# Fitting an antibody to the glycine cleavage system H protein

The antibody Fv studied here covers a mixed surface on the bacterial glycine cleavage system H protein. Strands and loops rich in acidic side chains lie beside a largely hydrophobic patch, formed where the strands meet helices.

Target sequence: MKYTEEHEWLRVEDDVVVVGITAHASEQLGDVVFVELPEVGTEVSKDDDAVVIESVKAASDILSPLDGEIVEVNEVLADEPGKVNEDPEGDAWFFKIKASDPSQMDDYMDEAAYKKFIG

Starting antibody: VH: QVQLVQSGPEVKKPGASVKVSCKASGYSIRLRYFSWVRQAPGQGLEWLGWIYAFRGETNYAQKFQGRVTMTTDTSTSTASMELRSLRSDDTAVYYCARIRILFGPKGPGDLPKLLDPWGQGTLVTVSS VL: DIQMTQSPVSLSASVGDRVTITCRASQSIGSNLNWYQQKPGRAPKLLIYYASRLHTGGPSRFSGRGSETEFSLTISSLQPEDFATYYCQQSYSDRWTFGQGTKLEIK

Here is the predicted structure of the unmutated complex.
């Protein structure tokens, strides 16, 4: 499992990477009231906008951590955005991406490094 | 890739109003924040305010309170700023910029905010 | 409003030099400080955000540090394209403010 400095987690699942936000990020946001998911089939580059989350504090951008194609989105979040607070690292994944350059994962943190990064 | 394209230069007389528009290409602005910043000739950057497109919420710099109105039109992906009661010292390049709100590394409620990208700028000249 | 004071106002330097520009806030702003680069006739560009985070695609010779009231931007080995005006900006308060700018000129 890999982690970004933008508090995304990345899990390899067969030939795709599943992306969500960490519990740390979910706690920073507060109550999530709206999730705007990307369109399936969208081609993205690393650091392109992918998801928008509106919480009681603000509307924040979730960026794509990888170059690739969005192949699946978690549609339940559009109807039940509070799942991002309830199970951010499990059921509340945002999207699955088919990476065009899997080596981009090599620079991201493992869990130990991420825990040290957030303190 | 996000681009912000602004309306063309304006020449105005003192007392008039000007409306500068900023069109976001390649995406919806619905859940986005935009800021306006100006730069008088040979001077630094001066923040005018921001708007949240979805809810229409605005926050204006004290200096411009009462003279500035910011709006958005999500159907055309456009943010606009109107400055009223123009004076000669309002001569400046006016920039729009998208506000990005990201996650901070530590602590509750610490959401970094930054201006990226910026539009190309719109020169507004106020002269008699 | 929070005042942002940059130093120096201008400086001359040669290609290859190490350059440091400072920014002081009139009250604590945590790490809520951004740096922008502006070339003549061009819009500003984000360079550093949250005091020390290099914007994606930015040259690694740029680094930022500091917190609370004292911040700096360092260019480790100046390149010809780095001659520009640099602005710090706080995003801590409801009303954002910029420093007055630091013009970096070729010697």
């Amino acid at each position: 499992m890999k982690y970004t400095e933008e508090h995304e987690w990345l899990r390899v699942e067969d030939d795709v990477v599943v992306v969500g936000i960490t519990a740390h990020a979910s706690e920073q946001l507060g109550d999530v009231v709206f999730v705007e998911l990307p369109e399936v089939g969208t081609e993205v580059s690393k650091d392109d906008d992918a998801v928008v989350i509106e919480s009681v504090k603000a509307a924040s951008d979730i960026l794509s951590p990888l170059d690739g194609e969005i192949v699946e989105v978690n549609e339940v979040l559009a109807d039940e955005p509070g799942k991002v607070n309830e199970d951010p690292e499990g059921d509340a994944w945002f999207f699955k991406i088919k990476a065009s350059d899997p080596s981009q994962m090599d620079d991201y943190m493992d869990e130990a490094a991420y825990k040290k990064f957030i303190g | 890739q996000v681009q912000l394209v602004q309306s063309g230069p304006e020449v105005k007389k003192p007392g008039a109003s000007v409306k500068v528009s900023c069109k976001a290409s390649g995406y919806s602005i619905r859940l986005r924040y935009f800021s306006w910043v100006r730069q008088a000739p040979g001077q630094g950057l001066e923040w005018l305010g921001w708007i949240y497109a979805f809810r229409g919420e605005t926050n204006y710099a004290q200096k411009f309170q009462g003279r500035v109105t910011m709006t958005t039109d999500t159907s055309t992906s456009t943010a606009s700023m109107e400055l009223r009661s123009l004076r000669s010292d309002d001569t400046a390049v006016y920039y729009c910029a998208r506000i990005r709100i990201l996650f901070g590394p530590k602590g509750p409620g610490d959401l970094p905010k930054l201006l990226d990208p910026w539009g190309q700028g719109t020169l507004v000249t106020v002269s008699s | 409003d929070i005042q942002m004071t940059q130093s120096p106002v201008s400086l001359s330097a040669s290609v290859g030099d190490r350059v440091t520009i400072t920014c002081r806030a009139s009250q604590s702003i945590g790490s809520n400080l951004n740096w922008y680069q502006q070339k003549p006739g061009r819009a500003p560009k984000l360079l550093i955000y949250y005091a020390s985070r290099l914007h994606t695609g930015g040259p690694s010779r740029f680094s930022g540090r500091g917190s609370e009231t004292e911040f700096s931007l360092t260019i480790s080995s100046l390149q010809p394209e780095d001659f520009a005006t640099y602005y710090c900006q706080q995003s801590y308060s409801d009303r954002w403010t910029f420093g007055q700018g630091t013009k970096l000129e070729i010697k």

All structures and changes in binding described here come from computation, and none has been measured. Antibody residues carry H: for the heavy chain or L: for the light, and are numbered sequentially along each chain, not by an antibody scheme. Residues without a prefix, such as histidine H7, belong to the target.

At the outset, CDR-H3 pairs its backbone with D61 and sets H:F103 against H7, I21, A25, L29 and I62. CDR-H1 and CDR-H2 cover the strands around F34, E54 and A59, while CDR-L2 reaches D47. Each trial alters the current lead, the best design so far, and is judged against it.

## Trial 1. What does H:I101V do to the complex?

It is predicted to stabilize the complex, and the mutation is carried forward. Isoleucine at this CDR-H3 position rests against A58. Valine rests against S60 instead, keeps the backbone pairing with D61 and adds a hydrogen bond from its backbone to that residue. Both side chains are β-branched and suit an extended backbone, but the shorter one may let the loop settle better against the strand.

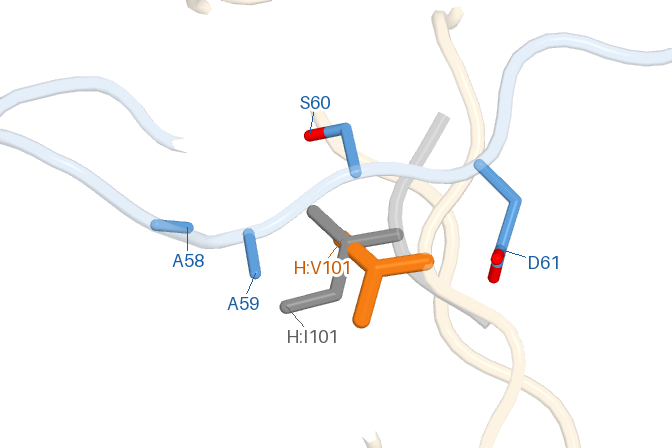
H:I101V is shown with A58, A59, S60 and D61, with the old side chain gray, the new one orange and target residues blue. In every panel, a dashed line is a polar contact in that particular model; the description keeps to bonds found in a majority of the models.

## Trial 2. How do H:L111R and L:G30S fare together?

The pair comes out behind in the prediction and is dropped. In CDR-H3, H:L111 only grazes A58 and S60, whereas arginine hydrogen-bonds to S60. Elsewhere, H:R32 loses its salt bridge to D61 and H:V101 its packing against S60. The CDR-L1 position makes no lasting contact as glycine or serine. This trial alone cannot assign the loss to either mutation.

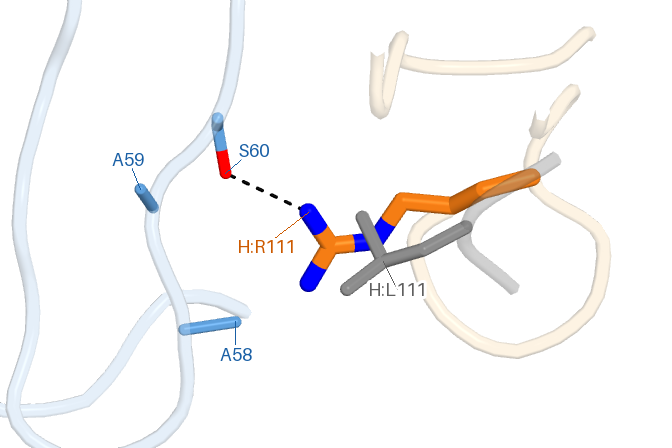
H:L111R is shown beside A58, A59 and S60.

## Trial 3. What follows from H:F54I with H:R55Y?

Predicted binding is reduced, so the current lead stays. These CDR-H2 neighbours face E54. Isoleucine gives up the faint contact made by phenylalanine, and tyrosine replaces the arginine's salt bridge with a hydrogen bond. A neutral donor is probably a poorer partner for this carboxylate, though the mutations are not tested separately.

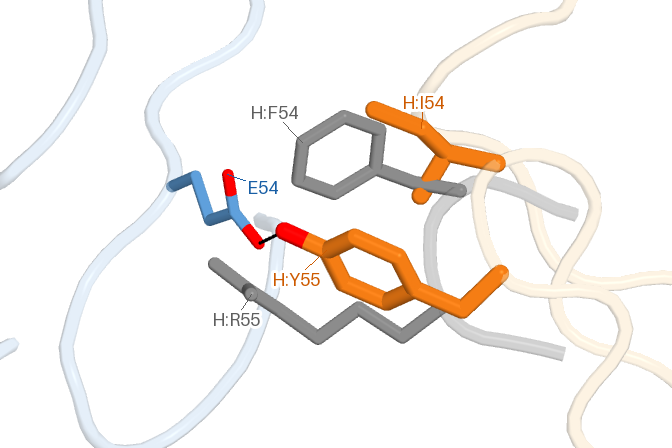
H:F54I and H:R55Y are shown with E54.

## Trial 4. What does L:G30S do alone?

It is inferior by the score and is not kept. Neither residue holds a contact with the target from this CDR-L1 position, and the backbone of H:G104 even gains a hydrogen bond to Q28. The contacts do not explain the result, but it suggests that the serine contributes to the outcome of trial 2.

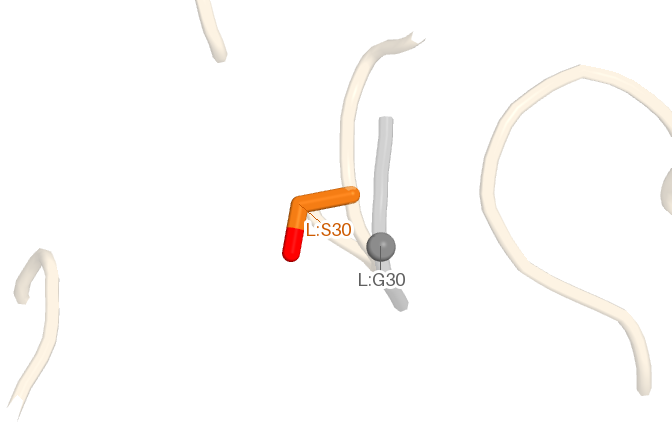
L:G30S is shown with no target residue near enough to draw.

## Trial 5. How does the interface respond to H:G104L and H:P105L?

The design comes out far behind in the prediction and is discarded. In the current lead, both CDR-H3 residues hydrogen-bond to H7 through the backbone, and the proline lies against F117. H:L104 keeps its bond and touches E6, while H:L105 trades the proline's contacts for A25, Q28 and L29.

The neighbours shift too: H:V101 loses a hydrogen bond to D61, H:L102 leaves L63, and H:F103 exchanges E6 for I53. Glycine and proline favor particular turns, so replacing both plausibly distorts the loop.

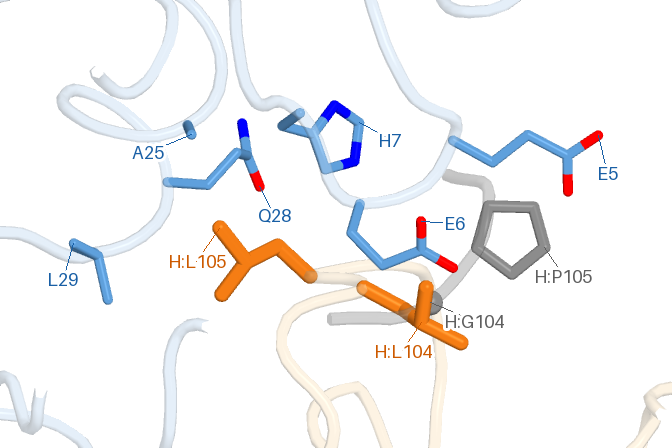
H:G104L and H:P105L are shown with E6, H7, A25, Q28 and L29, with the old binder laid onto the new pose.

## Trial 6. What happens with H:Y33W and L:R53Y?

Predicted binding is greatly reduced, and neither mutation is kept. H:Y33 in CDR-H1 packs against A59 and hydrogen-bonds to its backbone, but the bulkier tryptophan hardly touches it. In CDR-L2, L:R53 forms salt bridges with E5 and E6, while tyrosine merely brushes F117. H:R100 also loses its links to D47 and D49. Each mutation removes a well-matched polar contact, so both may contribute.

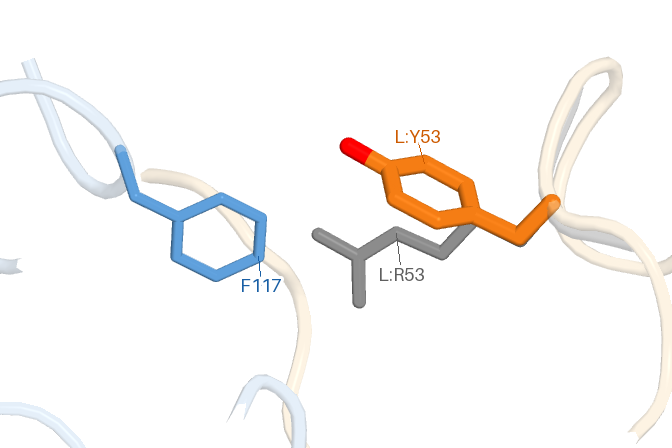
L:R53Y is shown near F117, with the old binder superimposed on the new pose.

## Trial 7. Where do H:L31S and H:Y52F leave the design?

They leave it behind in the prediction, and the current lead stands. H:L31 in CDR-H1 sits against V52, whereas the small, polar serine only skims that area. In CDR-H2, phenylalanine preserves the ring contact with A59 but lacks the hydroxyl that bonds to E54. The cost may lie in the lost packing, the lost hydrogen bond or both.

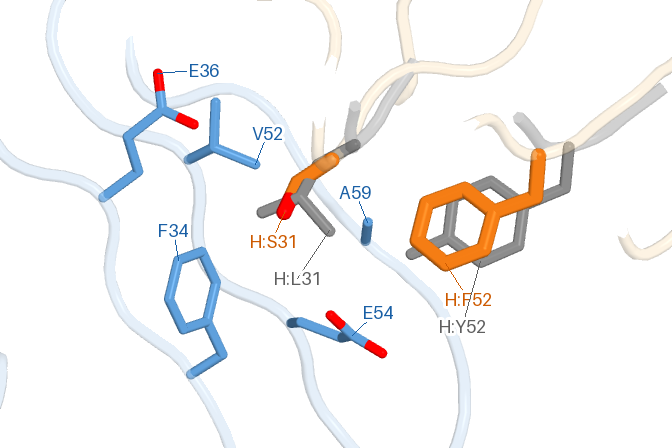
H:L31S and H:Y52F are shown with F34, E36, V52, E54 and A59.

## Trial 8. What is the effect of H:L31I with H:G104R?

The pair is predicted to destabilize the complex severely and is set aside. Isoleucine loses the leucine's contact with V52, and H:I29 now meets E36, A50 and V52. H:R104 retains the backbone bond to H7 and engages Q28. However, H:R32 loses its salt bridges to D49 and D61, and H:R100 its bond to D47. The new side chains may be accommodated only by displacing these arginines.

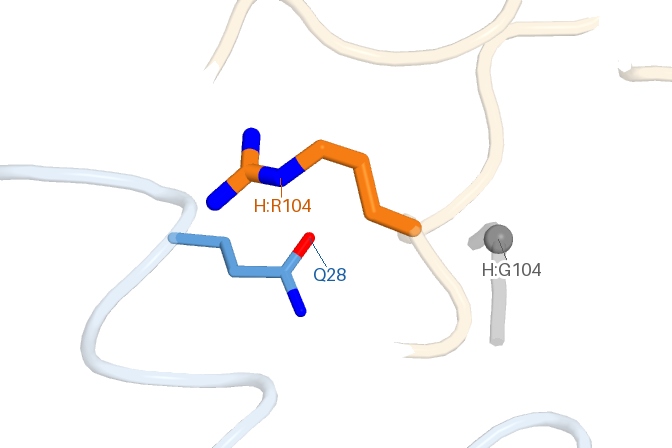
H:G104R is shown beside Q28.

## Trial 9. How do H:R32L and H:R55F compare with the current lead?

They are far inferior by the score and are dropped. H:R32 in CDR-H1 forms salt bridges with E36, D49 and D61, and H:R55 does so with E54. Leucine instead lies against E54 and phenylalanine against V56, while H:L31 and H:Y33 lose their packing. Fresh contacts from H:I29 and H:F54 apparently cannot make up for the missing positive charge on this acidic surface.

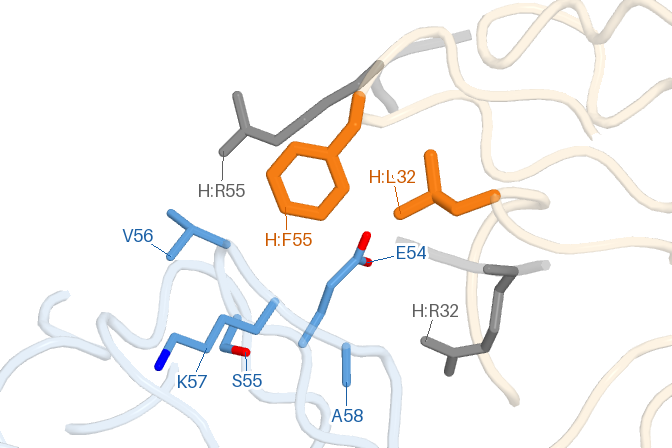
H:R32L and H:R55F are shown with E54 through A58, with the old binder laid onto the new pose.

## Trial 10. What comes of H:L31E and H:K106T?

Predicted binding is sharply reduced, so neither is retained. Glutamate packs against F34 and V52 but brings its negative charge close to E36 and E54. In CDR-H3, both lysine and threonine touch the target only lightly, and H:V101 loses a hydrogen bond to D61. Repulsion is a likely cause, perhaps compounded by removal of the lysine's charge.

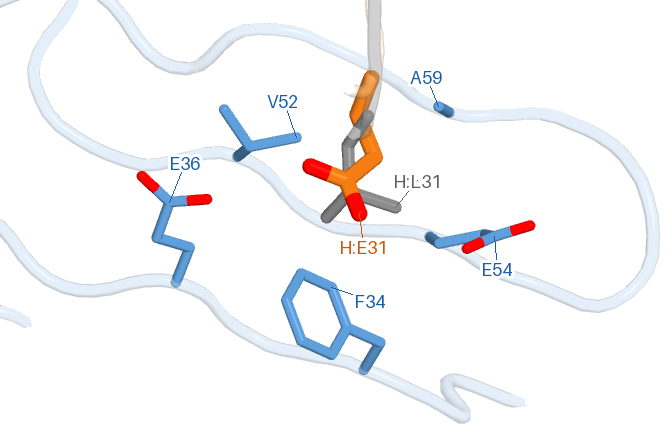
H:L31E is shown among F34, E36, V52, E54 and A59.

## Trial 11. How does the design fare with H:R32N and H:Y33F?

It falls far behind in the prediction and is not kept. Asparagine makes no lasting contact where arginine bridges E36, D49 and D61. Phenylalanine still lies against A59 but cannot hydrogen-bond to its backbone. Bonds from H:Y52 to E54 and from H:V101 to D61 are lost too. With trials 6 and 9, this suggests that CDR-H1 relies on its charge and its hydroxyl, although neither is isolated.

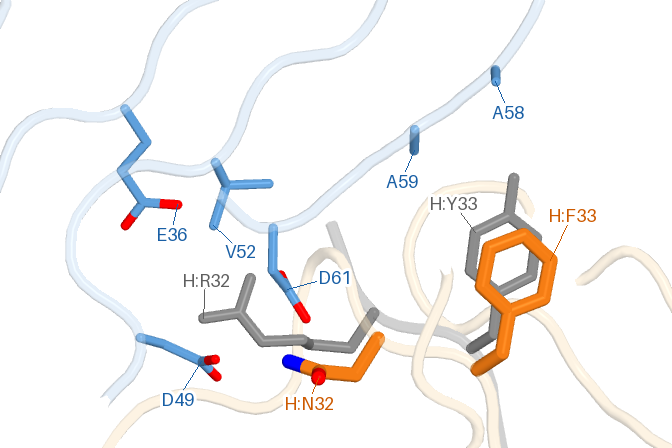
H:R32N and H:Y33F are shown with E36, D49, V52, A58, A59 and D61.

## Trial 12. What do H:K106L and H:L111V change?

These CDR-H3 mutations are predicted to destabilize the complex strongly, and the current lead remains. H:L106 grazes H24 and Q28 much as lysine does, though it no longer reaches H7. H:V111 loses the leucine's faint contacts with A58 and S60. Such small differences do not account for so large a loss.

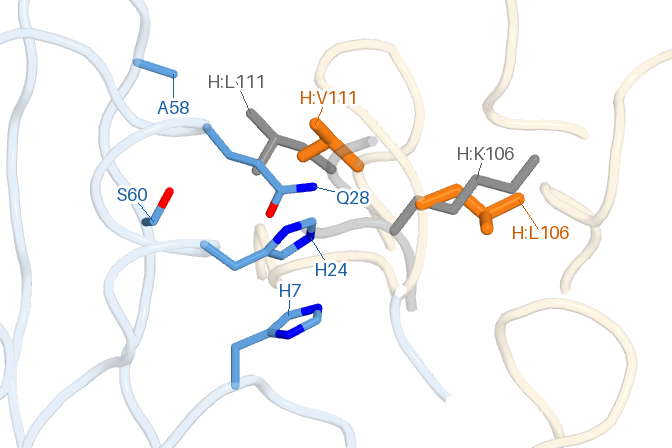
H:K106L and H:L111V are shown with H7, H24, Q28, A58 and S60.

## Trial 13. What happens when H:G107N accompanies H:L111R?

Predicted binding is improved, and both mutations enter the current lead. Arginine again hydrogen-bonds to S60. Asparagine loses the glycine's backbone bond to H7 and makes no steady contact itself, but neighbouring H:P108 now lies against H7 and H24, and H:L31 against E54.

The gain may reflect a reseated CDR-H3, a polar partner for S60 or both. It comes even though H:R32 loses its bridges to D49 and D61 and H:V101 leaves S60, so the similar losses in trial 2 need not explain that outcome.

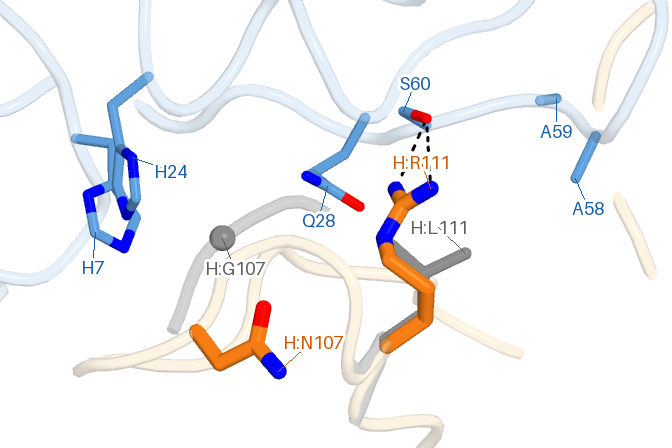
H:G107N and H:L111R are shown with H7, H24, Q28, A58, A59 and S60.

## Trial 14. How does the complex respond to L:R53Y and L:T56Q?

By the score the pair is inferior, and it is discarded. In CDR-L2, tyrosine offers E5 a hydrogen bond in place of the salt bridges to E5 and E6. Glutamine still touches D47 but loses the threonine's hydrogen bond. As in trial 6, the acidic pair seems to prefer arginine, though again another mutation is involved.

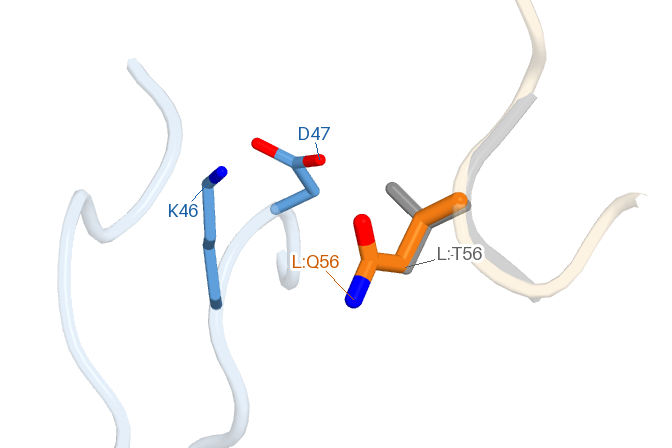
L:T56Q is shown beside K46 and D47.

## Trial 15. What results from L:Y49K with L:T56A?

The variant comes out behind in the prediction, leaving the current lead in place. Framework residue L:Y49 only brushes E6, whereas lysine forms a salt bridge with D47, and H:R98 gains one with D61. Alanine stays against D47 and bonds to it through the backbone. Losing the threonine hydroxyl may outweigh the added bridges, but the contacts give no clear explanation.

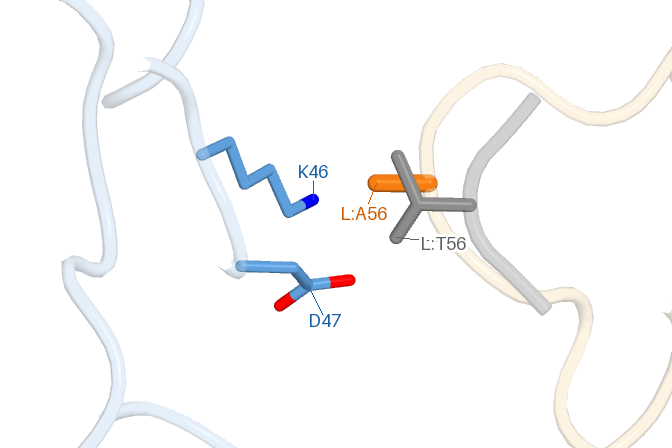
L:T56A is shown beside K46 and D47.

## Trial 16. What is the effect of H:K106S with H:P112I?

The design comes out ahead in the prediction, and both CDR-H3 mutations are kept. Lysine in the current lead lies against F117, while serine makes a backbone hydrogen bond to H24. Neither H:P112 nor H:I112 holds a target contact. Packing is gained between H:R55 and K57, H:R100 and D61, and H:V101 and S60, and lost between H:L31 and E54 and between H:F103 and A25. Either mutation might help by adjusting the loop's shape.

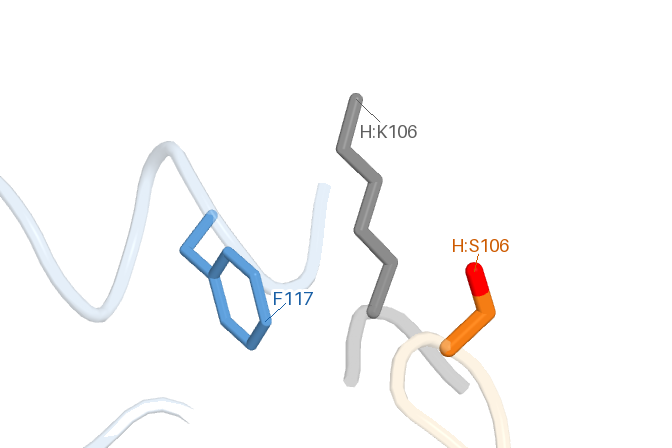
H:K106S is shown near F117.

## The resulting design

The best design overall comes from trial 16 and carries H:I101V, H:K106S, H:G107N, H:L111R and H:P112I, with the light chain unchanged. Its predicted binding is greatly improved over the start, and its interface is modelled with confidence.

Final antibody: VH: QVQLVQSGPEVKKPGASVKVSCKASGYSIRLRYFSWVRQAPGQGLEWLGWIYAFRGETNYAQKFQGRVTMTTDTSTSTASMELRSLRSDDTAVYYCARIRVLFGPSNPGDRIKLLDPWGQGTLVTVSS VL: DIQMTQSPVSLSASVGDRVTITCRASQSIGSNLNWYQQKPGRAPKLLIYYASRLHTGGPSRFSGRGSETEFSLTISSLQPEDFATYYCQQSYSDRWTFGQGTKLEIK

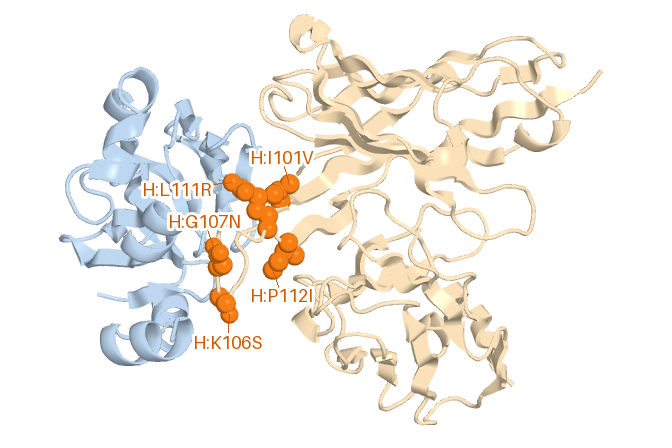
The whole final complex is shown with the target pale blue, the binder pale orange and side chains that differ from the start as orange spheres.

## What this target wants from a binder

The predictions favor a CDR-H3 that pairs with the strand at D61 through a compact H:V101 and places aromatic H:F103 among I21, L29, I53 and I62. Around the H7 and H24 region, they favor keeping H:G104 and H:P105, followed by small polar residues. In the final model, H:S106 bonds to H24 through its backbone, H:N107 bonds to Q28, and H:P108 packs alongside. Farther on, the long, polar H:R111 reaches S55 and S60. Of the retained mutations, only H:I101V is tested alone.

Across the acidic surface, the favored design sets arginines opposite carboxylates: H:R32 at E36, H:R55 at E54, H:R98 and H:R100 at D49, and L:R53 at E5. It keeps hydroxyls on H:Y33, H:Y52 and L:T56 for the A59 backbone, E54 and D47 respectively, and hydrophobic H:L31 against V52.

The predictions disfavor designs that put an acid in place of H:L31, add bulk at the glycine–proline turn, remove those hydroxyls, or exchange H:R32, H:R55 or L:R53 for neutral side chains.